A histidine partway along a helix of the target sat at the middle of this binding site, with tyrosine, lysine, aspartate and phenylalanine side chains from the binder gathered around it. The target was YtrA, an HTH-type transcriptional repressor from Bacilli, and the design was a 65-residue minibinder. No experiment backs the structures or binding outcomes described here; all are computed predictions.

Target sequence: MFIKIEPGLDLPIYSQLVNQLVDAVARKKLTGGDTLPSVRSLAADLGMNMHTVNKAYHELEKKGIIRIVPKSGAIINDLTQLEISEIQLERISLEIRPLLTEAIVLGMEPADIINLTSAIISDIKGG

Starting binder: PDLYAMTIQEMYDYKDYLFQVIEAAEAIMQDPAAGEEEQKEAKKRYDESMALVADVTEVTLEKLQ

Predicted structure:
């Protein structure tokens, strides 16, 4: 699994790790039942502090994507039968809203926003 | 704190707080201007908070099962 951390971004390092792991799951590079390395092992591989990897795993657990197994790492949850919960849907809606608001202010028409979203989904699903 | 009395959400919130404590302690541990005693105290807070994160994680796993 290839993780690319860019310290110069405005995005915190643990958020970059979270995003890349979610992307790997979405692209089926990680599937339900797969294990993530121990916090210590992954931190060593990436040259990151252990607490940063810990925080990334914590964020993934809050999202319902993994369960953390102390000292052993984490396990990807079985997402094939998962129906998004109302709490998960509300969180995603709140996170998307400011991006859509910005897109509208910057002059994107609704069709352009839909086309952008469809292209992103197609890339994730098809590759 | 009694972790078994907490809800899952309360434990997630507690871990959020613990990570803030850990990050602040790390900054002191790595500050060349901090005194030796101050860095030692920060290291203790760091270690204790990391242990609490592990404890919370264990209880969370038990409740999720």
């Amino acid at each position: 699994m290839f993780i690319k951390i860019e310290p110069g971004l405005d995005l915190p390092i643990y958020s970059q790790l979270v995003n890349q792991l979610v992307d790997a799951v979405a692209r089926k590079k990680l599937t339900g039942g797969d294990t993530l390395p121990s916090v210590r092992s992954l931190a060593a591989d990436l040259g990151m502090n252990m607490h940063t990897v810990n925080k990334a795993y914590h964020e993934l657990e809050k999202k319902g994507i993994i369960r953390i197994v102390p000292k052993s790492g984490a396990i990807i949850n079985d997402l094939t039968q998962l129906e998004i919960s109302e709490i998960q849907l509300e969180r995603i809606s709140l996170e998307i809203r400011p991006l859509l608001t910005e897109a509208i202010v910057l002059g994107m028409e609704p069709a352009d926003i839909i086309n952008l979203t469809s292209a992103i989904i197609s890339d994730i699903k098809g590759g | 704190p009694d972790l078994y009395a907490m809800t899952i959400q309360e434990m997630y919130d507690y871990k959020d707080y613990l990570f803030q404590v850990i990050e602040a302690a790390e900054a002191i541990m790595q500050d060349p201007a901090a005194g030796e005693e101050e860095q030692k105290e920060a290291k203790k807070r760091y270690d204790e908070s990391m242990a609490l994160v592990a404890d919370v994680t264990e209880v969370t796993l038990e409740k999720l099962q």

That histidine was the target's H58, and its neighbors were Y12, K15, D16 and F19 on the binder's first helix. Another target histidine, H51, met I22 and E26 from the first helix and Y46 and M50 from the second. Farther along the second helix, T57, E58 and L61 lay against the target's I68, V69 and P70, where a strand ran into a loop.

A script chose the mutations. Each candidate was made from the best design so far, the parent sequence, and compared with it.

## Candidate 1: L64Y

L64Y, near the end of the binder's second helix, was predicted to be harmful. The leucine had only grazed the target's E61, and the tyrosine found no lasting partner. The larger ring apparently offered nothing at this edge, though so faint a contact does not explain the decline well.

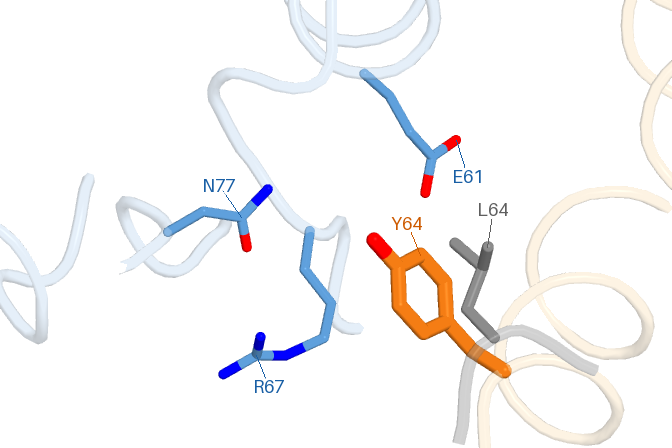
L64Y with the target's E61, R67 and N77, showing the old side chain in gray, the new one in orange and target residues in blue. Only one of the repeated predictions is pictured each time, with dashes for its possible hydrogen bonds; the text follows the consensus of the predictions, so the two can differ.

## Candidate 2: L64K

A lysine at the same position, L64K, was predicted to be helpful. Like the leucine, it made only glancing contact with the target's E61. A positive charge near that glutamate may have been favorable even though no salt bridge appeared, and lysine generally tolerates exposure to water better than leucine. L64K became part of the parent sequence.

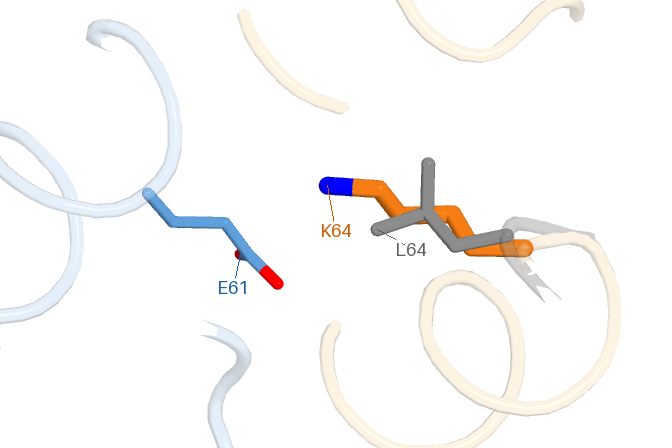
L64K beside the target's E61.

## Candidate 3: F19D

F19D, in the binder's first helix, was predicted to be very harmful. The phenylalanine had rested against the target's N54, K55 and H58; with aspartate, the binder could not be placed reliably. A short, charged side chain probably could not replace the broad face of the ring, even with a target lysine nearby.

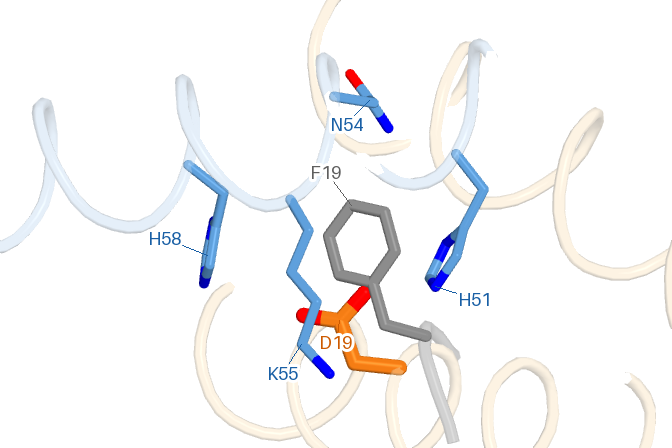
F19D with the target's H51, N54, K55 and H58.

## Candidate 4: F19L

The prediction for F19L was also strongly harmful. Leucine kept the position hydrophobic, yet the ring's fit against the target's N54, K55 and H58 gave way to an uncertain binding arrangement. This suggested that the patch needed the size or flat shape of phenylalanine as well as its oiliness.

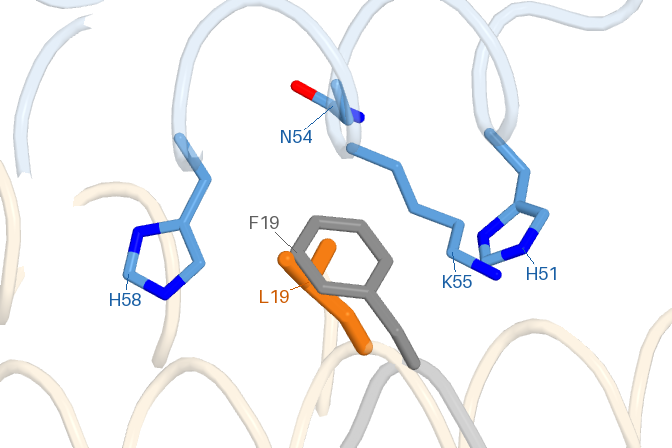
F19L among target residues H51, N54, K55 and H58.

## Candidate 5: F19E

Glutamate in that place, F19E, was predicted to do severe harm. It had more reach than aspartate and could in principle have paired with the target's K55, but no dependable complex emerged. All three replacements removed the aromatic ring, the likeliest common cause, and the parent sequence kept F19.

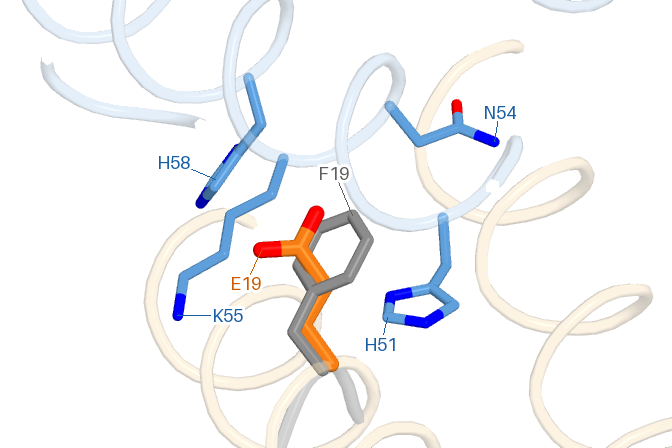
F19E laid onto the parent's pose, with the target's H51, N54, K55 and H58.

## Candidate 6: Y46G

Y46G, on the binder's second helix, came out as very harmful in the prediction. The tyrosine had leaned on the target's H51, whereas glycine held no consistent contact. Glycine also tends to destabilize helices, so the cost may have come from both lost packing and a looser binder.

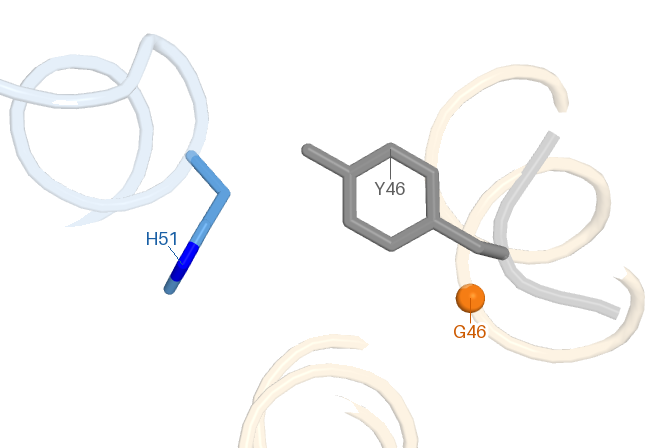
Y46G next to the target's H51.

## Candidate 7: K15R

K15R, on the first helix, was predicted to be highly harmful. The lysine had lain against the target's H58, and with arginine the binder had no well-defined position. Since the positive charge was preserved, charge alone was evidently not enough. The wider guanidinium group may have fitted poorly beside the histidine.

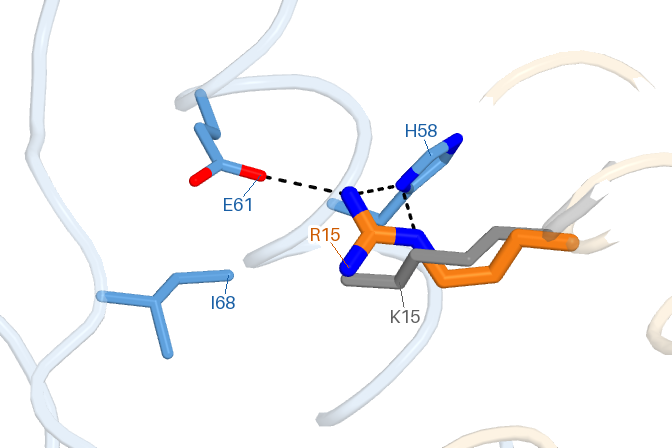
K15R with the target's H58, E61 and I68.

## Candidate 8: T60V

On the second helix, T60V was predicted to be helpful. Threonine and valine both just brushed the target's E61, so the contacts did not explain the gain. Swapping a hydroxyl for a methyl group preserves the branched shape and may have improved the binder's own packing. T60V joined L64K in the parent sequence.

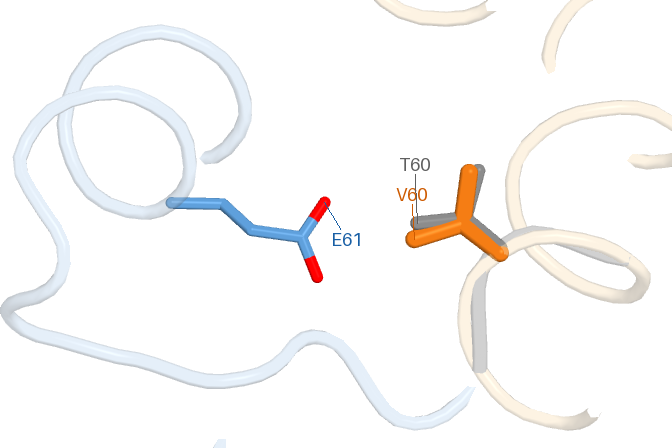
T60V near the target's E61.

## Candidate 9: I22Y

I22Y, in the first helix, was predicted to be very harmful. Tyrosine touched the target's H51 as isoleucine had, but the surrounding contacts shifted. The binder's F19 and E23 now reached H51, the latter with a hydrogen bond, while E26 lost its hydrogen bond and packing there and M50 also lost contact. The bulky ring seemed to have disrupted a better arrangement around the histidine.

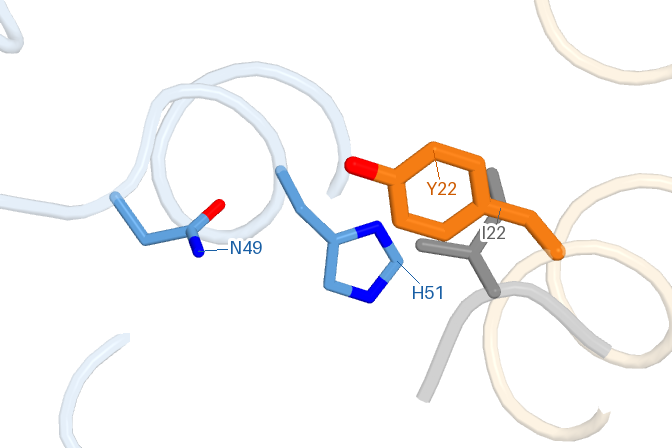
I22Y with target residues N49 and H51.

## Candidate 10: T57L

The second-helix mutation T57L was computed to be strongly harmful. Threonine had nestled against the target's I68 and P70. Leucine instead met the target's V39 and I68, and the binder adopted a different pose. One reading is that the longer side chain did not fit the original space.

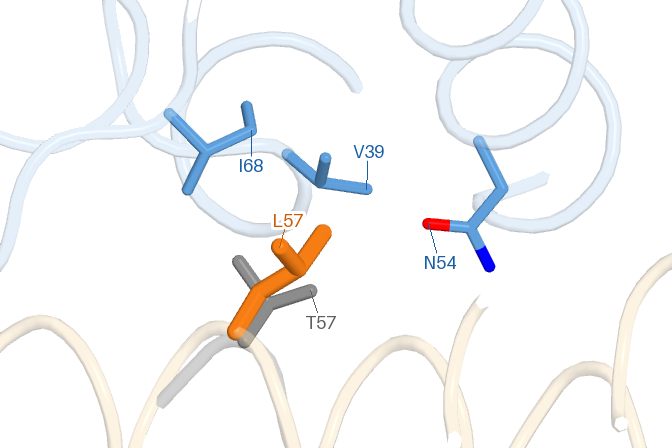
T57L with the old binder laid onto the new pose, alongside the target's V39, N54 and I68.

## Candidate 11: T57V

T57V was predicted to be very harmful too. Valine is close to threonine in size and shape, yet the binder no longer had a convincing placement against the target's I68 and P70. Bulk therefore could not be the whole story, and the hydroxyl may have mattered, although it showed no hydrogen bond to the target. The same swap had been favored at binder position 60.

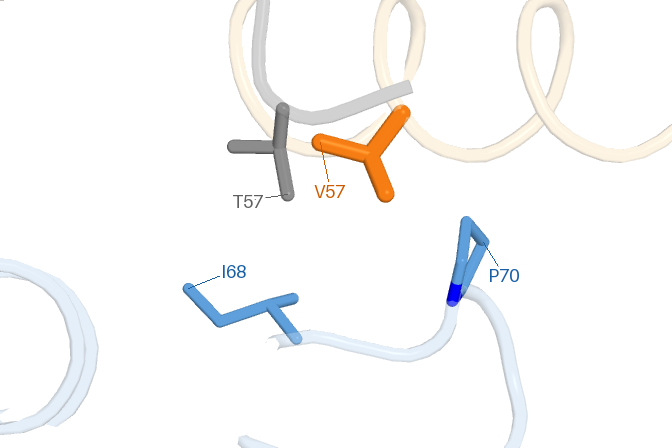
T57V beside the target's I68 and P70.

## Candidate 12: Q39R

Q39R, early in the second helix, was predicted to be harmless, leaving the design about where it was. Neither glutamine nor arginine kept in contact with the target, which probably explains why the added charge mattered so little. The mutation was not carried forward.

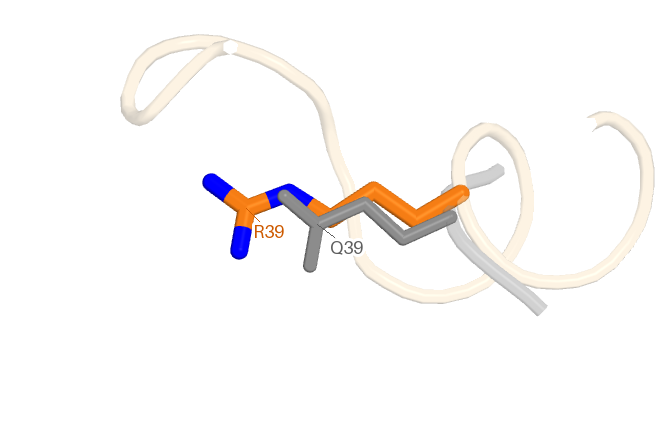
Q39R, with no target residue close enough to be drawn.

## Candidate 13: E26H

For E26H, on the first helix, the predicted effect was helpful. Glutamate had hydrogen-bonded to the target's N49 and H51. Histidine gave up those bonds but stayed against H51, and the binder's E23 gained packing against the target's K55. Ring-to-ring contact and the closer fit of E23 may have outweighed the lost bonds. E26H entered the parent sequence alongside T60V/L64K.

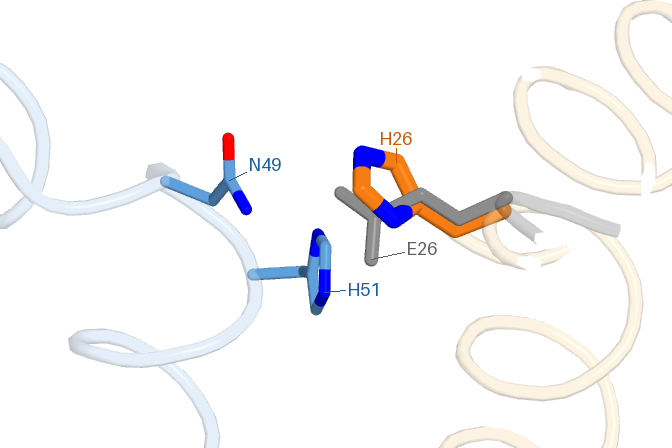
E26H with the target's N49 and H51.

## Candidate 14: K15L

K15L was predicted to be severely harmful. Leucine preserved the contact with the target's H58, but other contacts moved. The binder's Y12 gained a hydrogen bond and its K64 a salt bridge, both to the target's E61. Meanwhile, binder T57 left target P70, and binder L61 slid from target V69 to I68. The new polar bonds apparently did not compensate, and together with K15R this pointed to a need for lysine's slim shape and charged tip.

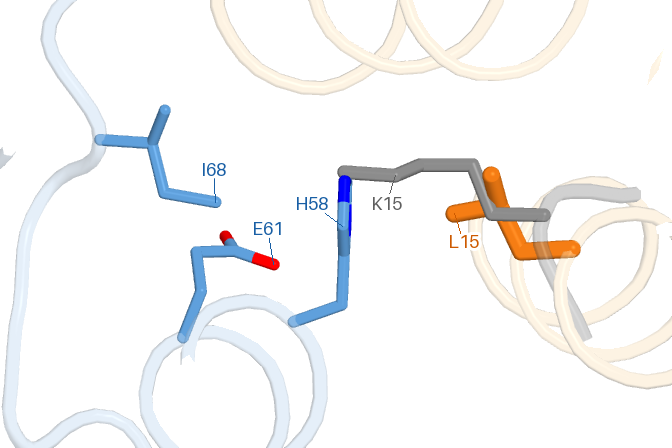
K15L among target residues H58, E61 and I68.

## Candidate 15: D16Q

In the first helix, D16Q had a very harmful predicted effect. Aspartate had formed a hydrogen bond to the target's H58 and a salt bridge to its K62, despite sitting near the target's negative E59. With glutamine, no trustworthy bound structure emerged. Losing the salt bridge and lengthening the side chain probably cost more than any relief from repulsion.

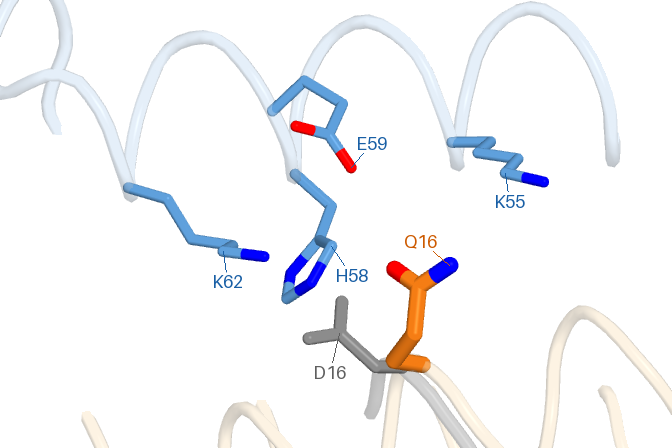
D16Q with the target's K55, H58, E59 and K62.

## Candidate 16: T57W

T57W was predicted to be highly harmful. Tryptophan stayed against the target's I68 and added a hydrogen bond to its E61, but lost P70, and the binder's L61 came away from the target's V69. With leucine, valine and tryptophan all disfavored, position 57 appeared to need a side chain both small and polar.

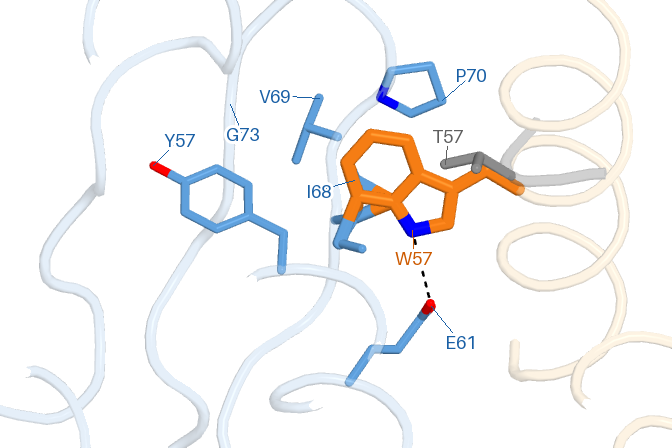
T57W with the target's Y57, E61, I68, V69, P70 and G73.

## Candidate 17: V53L

The prediction for V53L, midway along the second helix, was harmless, with no clear change. Valine had scarcely reached the target's N54, and the longer leucine settled against it. There seemed to be room for the extra carbon, but fuller contact brought no evident benefit, and the parent sequence retained V53.

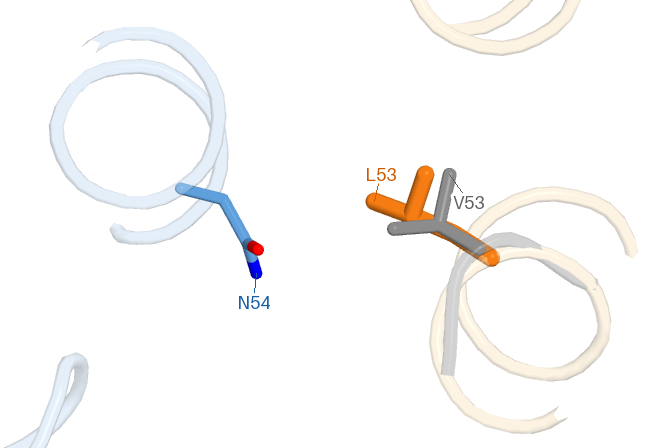
V53L next to the target's N54.

## Candidate 18: Y12E

Y12E, on the first helix, was predicted to be very harmful. Tyrosine had spread across the target's H58, E61 and K62, and glutamate left the binder's placement in doubt. The mutation removed a wide packing surface and may also have set a negative charge against the target's E61.

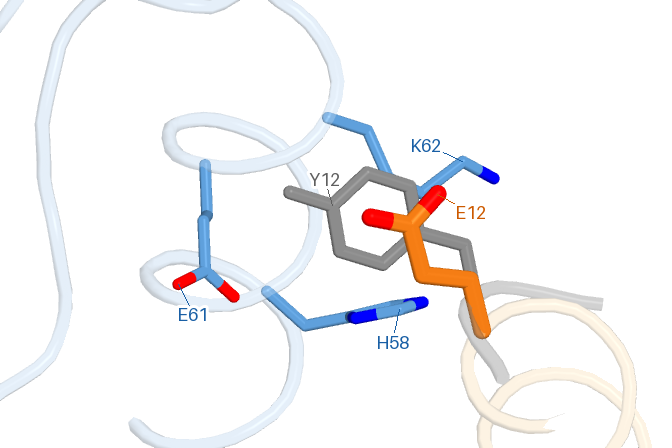
Y12E with target residues H58, E61 and K62.

## Candidate 19: L61V

Late in the second helix, L61V was predicted to be harmless but no improvement. Leucine had touched the target's V69; valine touched its P70 instead, while the binder's T57 lost that proline. One nonpolar contact may have roughly made up for the others. The mutation was not kept.

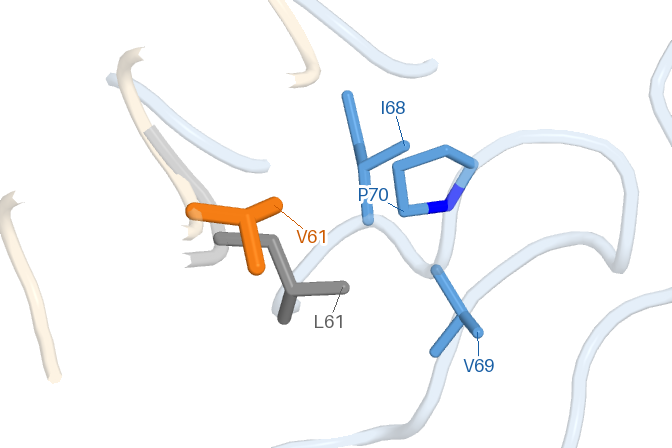
L61V beside the target's I68, V69 and P70.

## The resulting design

The best design carried E26H/T60V/L64K. It was predicted to be far better than the starting binder, and its interface was modeled with confidence.

Final binder: PDLYAMTIQEMYDYKDYLFQVIEAAHAIMQDPAAGEEEQKEAKKRYDESMALVADVTEVVLEKKQ

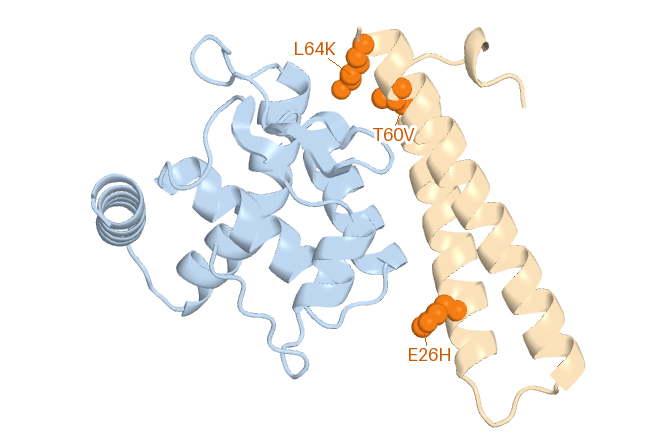
The whole final complex, with the target in pale blue, the binder in pale orange and the side chains of E26H/T60V/L64K as orange spheres.

## What YtrA wanted from a binder

Around the target's H58, the predictions favored keeping the binder's aromatic rings at Y12 and F19, its lysine at position 15, and a short acid, D16, able to engage both H58 and the target's K62. Every replacement tried in this group was strongly disfavored, including the conservative F19L and K15R.

Around the target's H51, they favored a compact hydrophobic residue at binder position 22, histidine at 26 and tyrosine at 46, which also hydrogen-bonded to H51 in the final model. The binder's M50 lay against the same histidine, and its E23 paired with the target's K55, though neither was mutated. Against the target's I68 and P70, the preference was for the small, polar T57.

The edges allowed more freedom. Near the target's E61, the predictions favored valine at binder position 60 and lysine at 64, while the changes tried at 39, 53 and 61 made little difference. They argued against stripping the binder's aromatic rings from either histidine, adding large rings at 22, 57 or 64, and accepting a new hydrogen bond at the price of the surrounding packing.